Swapping side chains on a minibinder for a Cro/C1-type helix-turn-helix protein

The starting design is a 92-residue helical minibinder that lies mainly along the C-terminal helices of its target, a Cro/C1-type helix-turn-helix DNA-binding protein from Rikenellaceae.

Target: MLKMNISRVLALKGIDNAYTYLKKHGYKHTKAYYLSRSLTQKIDVNDLERICLKLNCTPNDLFEWTPSKPENDIDGHALQSIRRKDAAVGLVKLVQGLPVEQMDEIEKMILEKVRKTAKVKEE

Starting design: SLERLQRELRREVRAAIRRARAGGPREPSPESFDELASILLSYLAKVSPRDRRAMLDLALAVVERNGVSTEAFLRAAIRVLREARREARRNQ

Predicted structure:
Amino acid sequence: MLKMNISRVLALKGIDNAYTYLKKHGYKHTKAYYLSRSLTQKIDVNDLERICLKLNCTPNDLFEWTPSKPENDIDGHALQSIRRKDAAVGLVKLVQGLPVEQMDEIEKMILEKVRKTAKVKEE
Amino acid sequence: SLERLQRELRREVRAAIRRARAGGPREPSPESFDELASILLSYLAKVSPRDRRAMLDLALAVVERNGVSTEAFLRAAIRVLREARREARRNQ
């Protein structure tokens, strides 16, 4: 299935509330709701161009693909290039919501593992 | 529960590795490591601080068992975390 995921692109640009952003930028309630929740089934190509210009992106950045059936998950297919995970976008948002002290603690913990990995290589 | 989140992490990391290897055996792209890192960081954010080391150790075990560089994975996690911190400040 192909989906237009504008919320993912907005999240990568640090914008957490896609609905509010779209409402501020001229979209009425219904369209902003559908766009923000990736429920859009039809898009006017002029609207697509306007969104890409506004967000400084390409249509390829807006669309993501997930196989609708296991049989459609074909190794090396061109659609694999736009296979993205909505969970990954949600993961970045969750980390962005942490207090800076907790982000620093996580960074310290990861750096500690990097040092342990380097030490094992020296042995 | 921690057990449910650990099962989800294992599944998602395995799926991301499979996606990174689509098209044959080669080094994962930098973008593939960024996806793996984002998965890890989200689960670290979901669990309580006291559970974070166990979650990290699980992710490392899955990555290592699947033949993916743990060093590259950890360095990508640091890069993605630093970018997330910069983006959080921009939103304030």

Binder helices 2, 3 and 4 cover a hydrophobic stretch of the target running from Leu91 to Val114, with salt bridges to its Asp104, Glu107, Glu112 and Lys113 alongside. Nothing here has been assayed, so every structure and every effect on binding is a model's prediction. Each variant is built on and compared with the template, meaning the best design so far. Swaps always name binder residues.

1. The predicted affinity conferred by Ile78→Leu about equals that of the template. Either side chain on helix 4 rests against target Ile110 and Leu111, so this hydrophobic patch seems to accept both shapes. Ile78 stays.

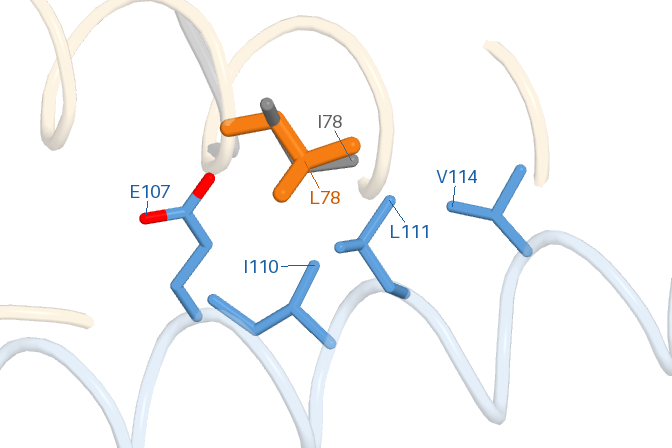
Ile78→Leu beside target Ile110 and Leu111, with the old side chain gray, the new one orange and target residues blue. The close-ups each come from a single predicted structure, whose polar contacts are dashed; the text goes by what most predictions agree on, which may be fewer bonds.

2. Under Glu87→Arg, predicted binding is better. The helix 4 glutamate only grazes target Gln96, whereas arginine forms a salt bridge with target Asp86 and lies against Val92. A positive tip on a long aliphatic stem plausibly suits that mixed surface, though the pose also shifts and rearranges the packing around target Leu91. This becomes the template.

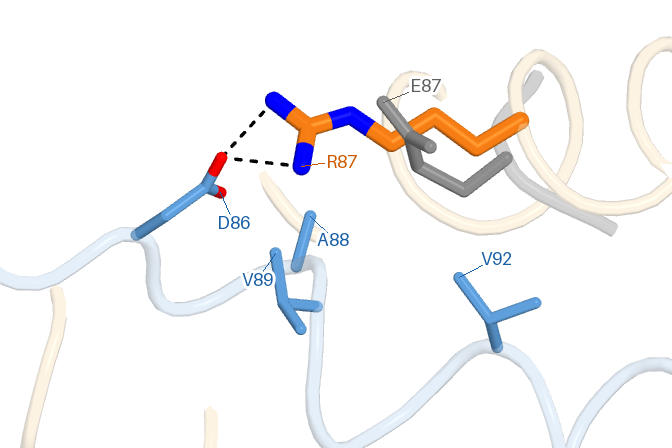
Glu87→Arg with target Asp86 and Val92.

3. For Pro30→Val, modelled binding is roughly steady. The helix 2 proline sits against target Leu12 and Asp61, while valine finds no lasting contact. The contacts don't explain why that costs so little. Pro30 is kept.

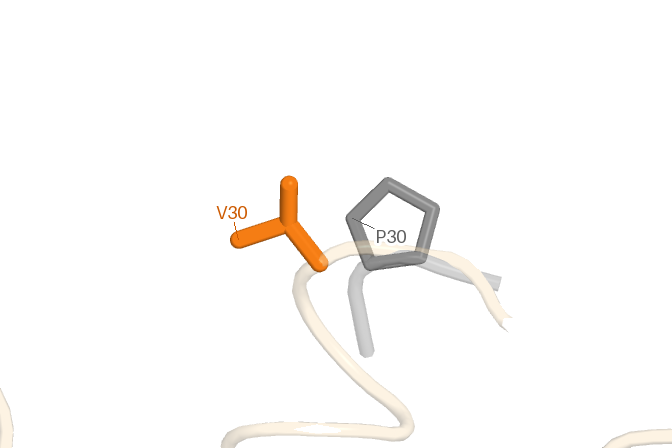
Pro30→Val, with no target residue near enough to draw.

4. Binding with Leu74→Ala + Gln92→Lys is predicted to worsen. Leu74 on helix 4 covers target Lys113 and Val114; alanine only brushes Ile110 and Val114, and the pose moves. At the binder's tail, lysine gives up a faint contact with target Gln96. Lost hydrophobic bulk is the likelier cause, but neither swap is tested alone or kept.

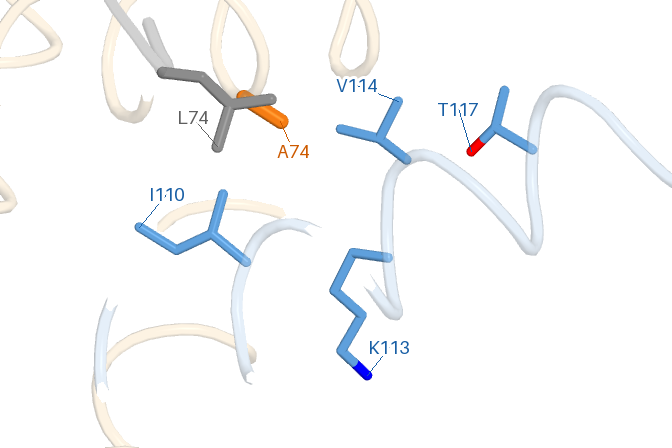
Leu74→Ala near target Ile110, Lys113 and Val114.

5. The computed affinity conferred by Ala45→Ile exceeds that of the template. Alanine on helix 2 reaches only target Leu94, while isoleucine also meets Leu98 and Met103. The larger side chain probably fills spare room in this nonpolar cluster and buries more surface. Ile45 is carried forward.

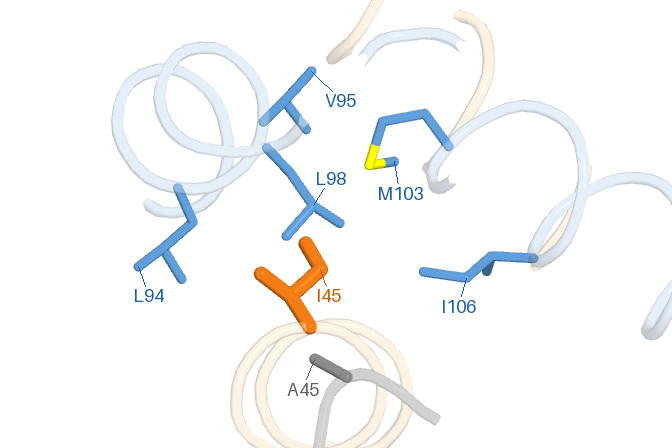
Ala45→Ile among target Leu94, Leu98 and Met103.

6. Under Glu31→Asp + Ala72→Leu + Arg79→Ile, predicted binding is better. Asp31 on helix 2 keeps the salt bridge to target Arg8 but drops the contact with Arg84. On helix 4, two positions with no stable contact now engage the target's N-terminal helix: Leu72 meets its Leu12 and Lys13, and Ile79 its Ala11. The added nonpolar contact may help, but the credit can't be divided. All three enter the template.

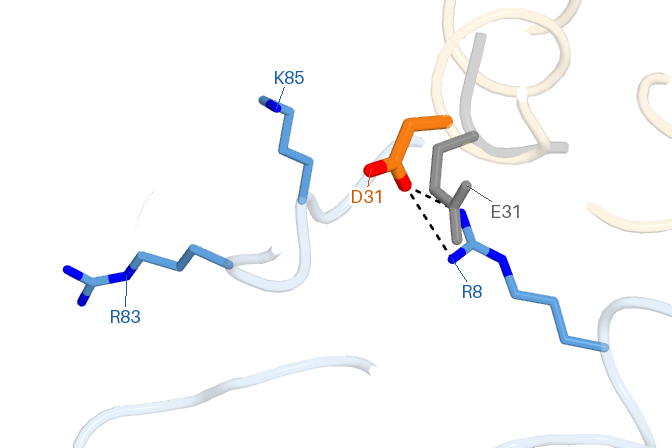
Glu31→Asp with target Arg8, Arg83 and Lys85.

7. For Glu27→Tyr + Ser69→Asp, modelled binding is lower. Both are loop positions. Glu27 skims target Lys13 and Asn56, and tyrosine holds no steady contact. Asp69 gains a salt bridge to target Lys121 where serine had no partner. The contacts offer no clear cause, and the pair is dropped.

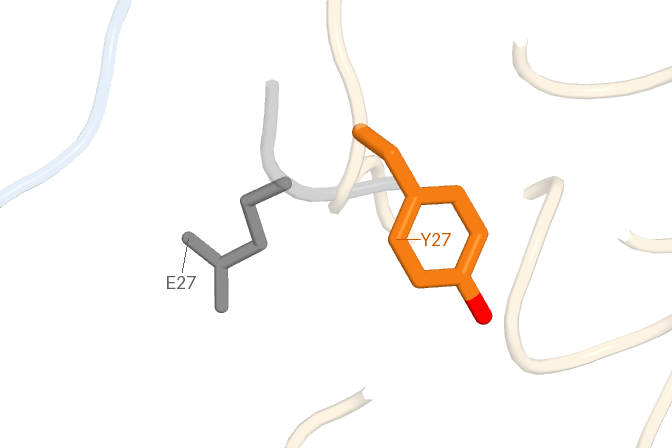
Glu27→Tyr, with no target residue near enough to draw.

8. Binding with Ser69→Asp alone is predicted to worsen. The salt bridge to target Lys121 forms again, so the contacts don't account for the loss, but this swap evidently needs no help from Tyr27 to do harm. An exposed ion pair may not repay the cost of shedding water or altering the loop. Ser69 stays.

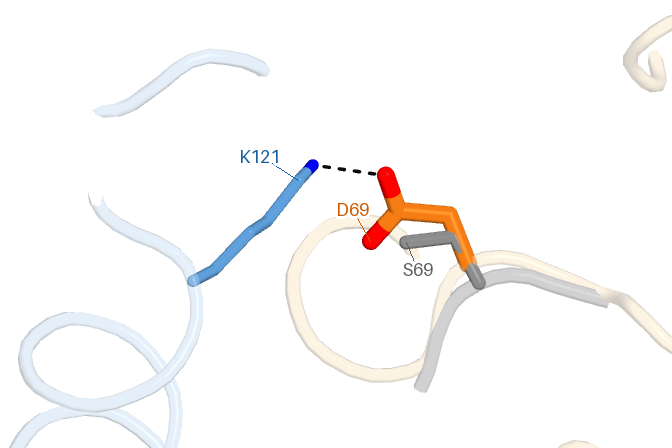
Ser69→Asp with target Lys121.

9. The predicted affinity conferred by Phe33→Leu + Leu72→Ala exceeds that of the template. Leucine on helix 2 takes over the phenylalanine's contact with target Leu12. Position 72, back to alanine, leaves target Lys13 and barely reaches Leu12, while binder Arg75 regains target Val114. Smaller side chains may fit better around Leu12, and a leucine at 72 is clearly dispensable here. Both swaps are kept.

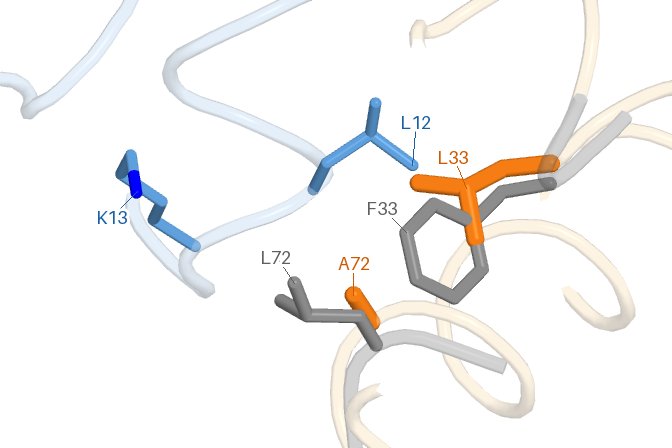
Phe33→Leu + Leu72→Ala near target Leu12 and Lys13.

10. Under Arg82→Gln, computed binding is essentially unaffected. The salt bridge from helix 4 to target Glu107 becomes a hydrogen bond, suggesting that a neutral polar partner is enough. The template retains Arg82.

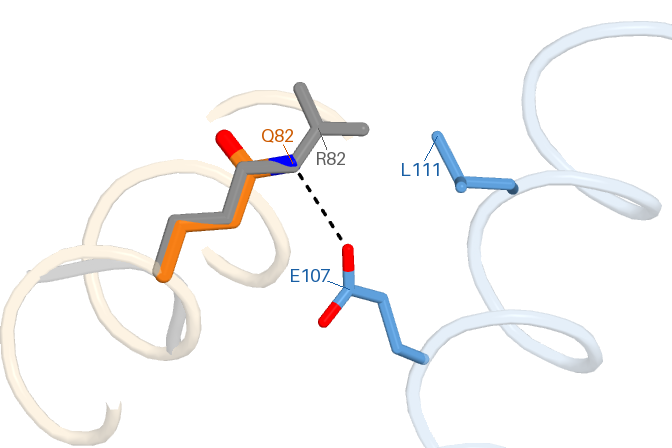
Arg82→Gln near target Glu107 and Leu111.

11. For Pro30→Glu, predicted binding is far lower. Proline touches target Arg8, Leu12 and Asp61, and glutamate loses Asp61. Nearby, binder Arg26 and Asp31 lose their salt bridges to target Asp61 and Arg8, and binder Leu33 leaves target Leu12. Since valine was tolerated on an earlier template, a negative charge near Asp61 is a likelier problem than losing the ring. The swap is rejected.

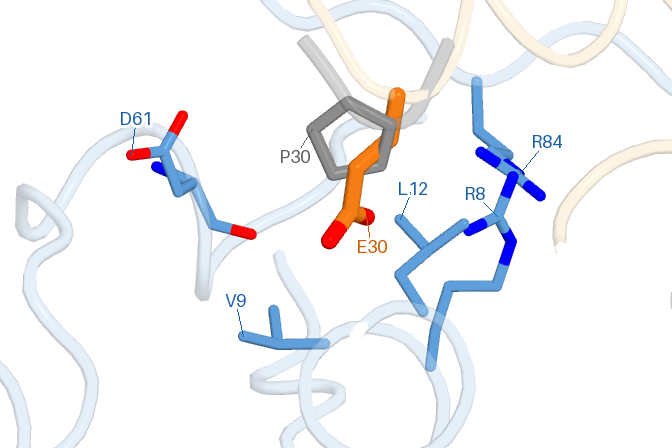
Pro30→Glu near target Arg8, Leu12 and Asp61.

12. Binding with Arg52→Gln + Val80→Ala + Glu83→Met is expected to worsen. Gln52 on helix 3 still lies against target Ile106 and Met109 but lacks arginine's hydrogen bond to Gln102. On helix 4, Ala80 hardly reaches target Ala87 and Ala88, which valine covered, and Met83 simply inherits the contact with Ala88. Binder Ser38 also loses its hydrogen bond to the backbone of target Ala87. Any of these losses could matter, and the template stands.

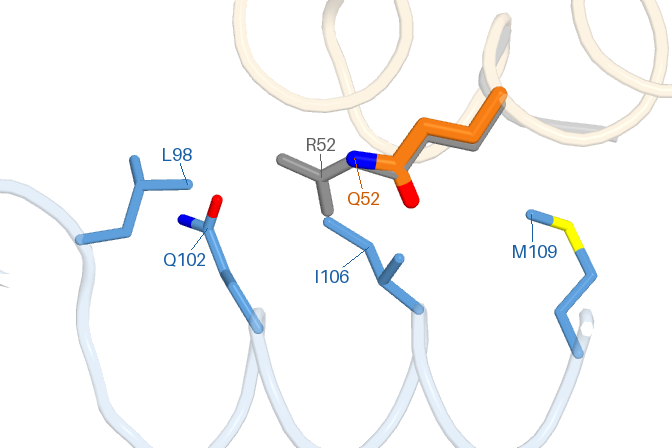
Arg52→Gln near target Gln102, Ile106 and Met109.

13. The modelled affinity conferred by Leu81→Ala + Glu83→Pro + Ala84→Pro trails that of the template by a wide margin. All three positions let go of the target: 81 of Met103 and Glu107, 83 of Ala88, and 84 of Leu91. Prolines cannot donate backbone hydrogen bonds and probably distort helix 4, but their effect can't be separated from that of trimming the leucine. None is kept.

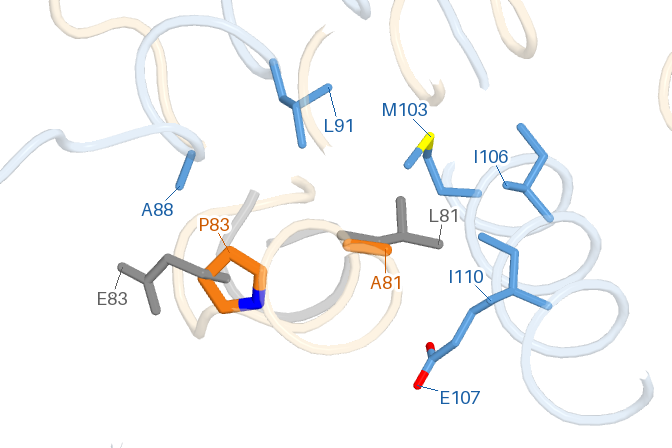
Leu81→Ala + Glu83→Pro near target Ala88, Met103 and Glu107.

14. Under Leu33→Glu + Arg75→Lys + Ile79→Leu, predicted binding is much worse. Glu33 abandons target Leu12. Lys75 on helix 4 keeps Leu12 but loses the arginine's reach to target Gly14 and Val114, and Leu79 moves from target Ala11 to Arg8 and Leu12. Binder Arg26 and Pro30 lose contacts too. A carboxylate aimed at a leucine is a reasonable suspect, though not an isolated one. The template is unchanged.

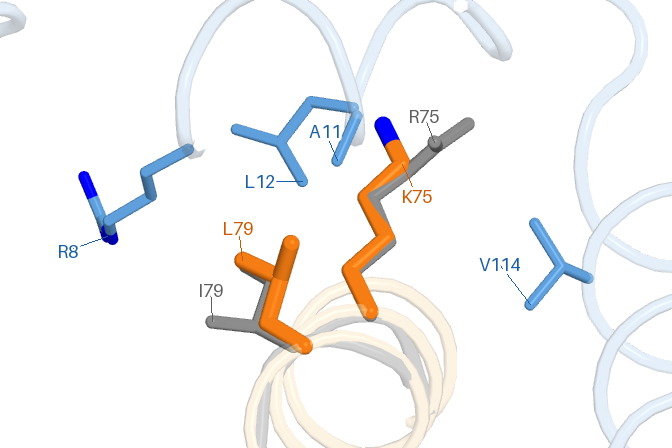
Arg75→Lys + Ile79→Leu near target Arg8, Ala11, Leu12 and Val114.

15. For Arg87→Phe, computed binding is lower. The ring spreads over target Ala88, Val89 and Val92, but the salt bridge to Asp86 goes, as do the contacts of binder Asp34 and Ser38 with target Ala87. With arginine ahead of both glutamate and phenylalanine, positive charge seems worth more here than extra nonpolar surface. Arg87 stays.

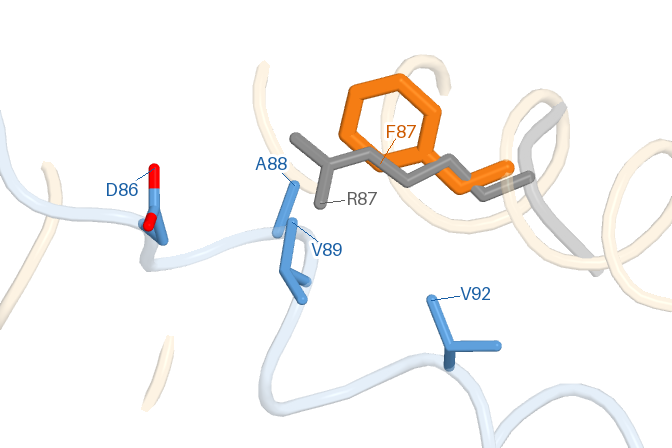
Arg87→Phe with target Asp86, Ala88, Val89 and Val92.

16. Binding with Asp31→Val + Arg53→Tyr + Ala72→Leu is predicted to worsen. Val31 cannot pair with target Arg8 and only skims Glu64, Ile82 and Arg83. Tyr53 on helix 3 keeps target Met109 and removes a like charge beside Lys113, but forfeits the salt bridge to Glu112. Leu72 restores packing with target Leu12. The lost charge pairs, including binder Arg26 with target Asp61, may explain the result, as may the bulk at 72. The variant is dropped.

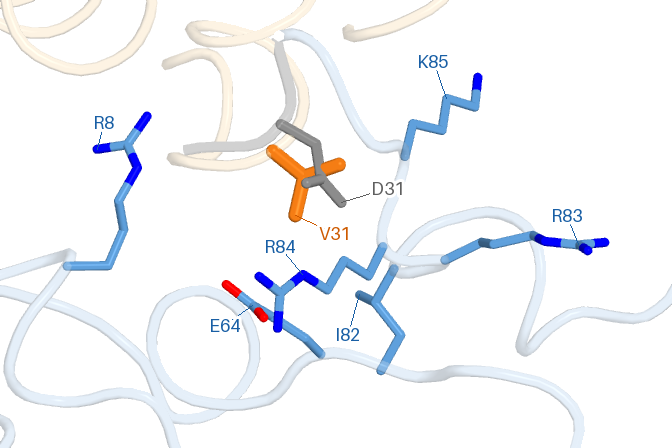
Asp31→Val near target Arg8, Glu64, Ile82 and Arg83.

17. The predicted affinity conferred by Arg85→Glu roughly equals that of the template. This helix 4 position keeps its contact with target Met103 but trades salt bridges with Asp104 and Glu107 for like charges close together. The contacts would suggest a penalty; perhaps solvent screens these charges. Arg85 remains.

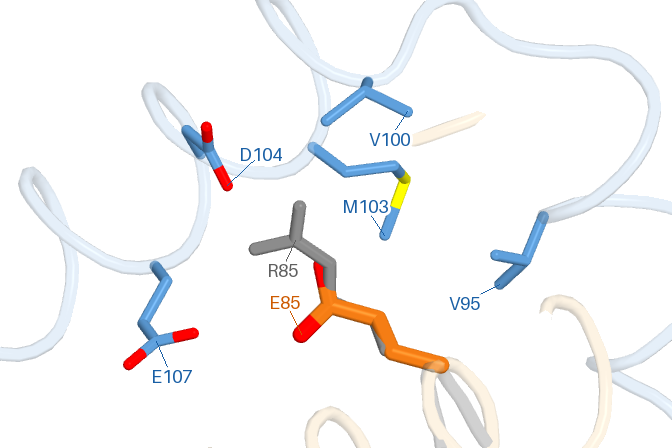
Arg85→Glu near target Met103, Asp104 and Glu107.

18. Under Asp31→Ser + Arg87→Asn + Asn91→Ser, modelled binding is far worse. Ser31 loses the salt bridge to target Arg8, and Asn87 loses the one to Asp86 while barely reaching Val92. At the end of helix 4, position 91 grazes target Val92 and Gln96 either way. A new salt bridge from binder Glu35 to target Lys85 does not rescue it. The drop fits the earlier results at 31 and 87, without showing each swap's share. None is kept.

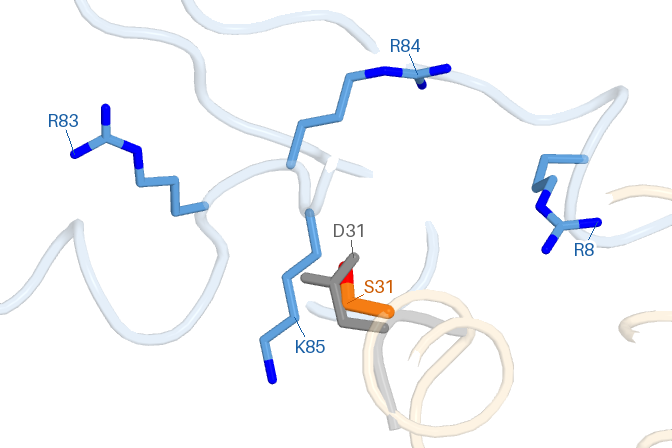
Asp31→Ser near target Arg8, Arg83 and Lys85.

19. For Pro30→Ala + Arg53→Gln, predicted binding is lower. Alanine keeps target Arg8 but no longer reaches Leu12 or Asp61. Glutamine keeps target Met109 and loses the salt bridge to Glu112. Valine shed contacts at 30 with little cost on an earlier template, which casts some suspicion on Gln53, but either swap could be responsible. Both are dropped.

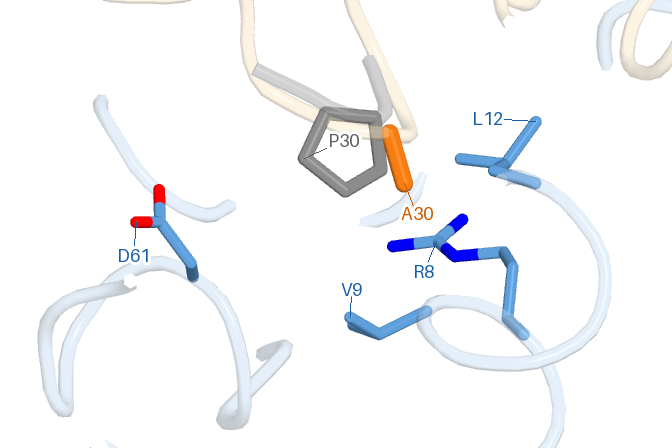
Pro30→Ala near target Arg8, Leu12 and Asp61.

The best design overall is variant 9, carrying Glu31→Asp + Phe33→Leu + Ala45→Ile + Arg79→Ile + Glu87→Arg. It is predicted to bind far better than the start, with a confidently modelled interface.

Final design: SLERLQRELRREVRAAIRRARAGGPREPSPDSLDELASILLSYLIKVSPRDRRAMLDLALAVVERNGVSTEAFLRAAIIVLREARRRARRNQ

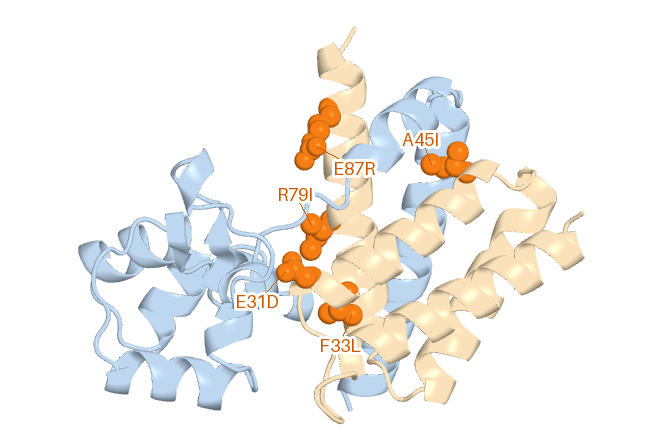
The final complex, with the target pale blue, the binder pale orange and side chains that differ from the start as orange spheres.

For this target, the predictions favor a well-filled hydrophobic interface with a few specific charge pairs. The clearest preferences, each backed by single swaps, are a larger aliphatic side chain at binder position 45, against target Leu94, Leu98 and Met103, and arginine at 87, facing target Asp86. Binder Leu74, Val80, Leu81 and either isoleucine or leucine at 78 supply packing along helix 4. Around target Ala11 and Leu12, the favored arrangement is binder Pro30, Leu33, Ile79 and a small Ala72, with Arg75 reaching across to target Val114. An acid at binder 31 for target Arg8, and arginines at 52 and 53 for target Gln102 and Glu112, also look worth keeping. Apart from 30 and 78, the evidence for these further positions comes from combined swaps.

The predictions argue against glutamate at binder 30 and aspartate at 69 and, less directly, against an acid at 33, prolines within helix 4 and trimming its hydrophobic side chains. Positions 82 and 85 tolerate the loss of their positive charge, so a salt bridge in the model does not by itself show that a position matters.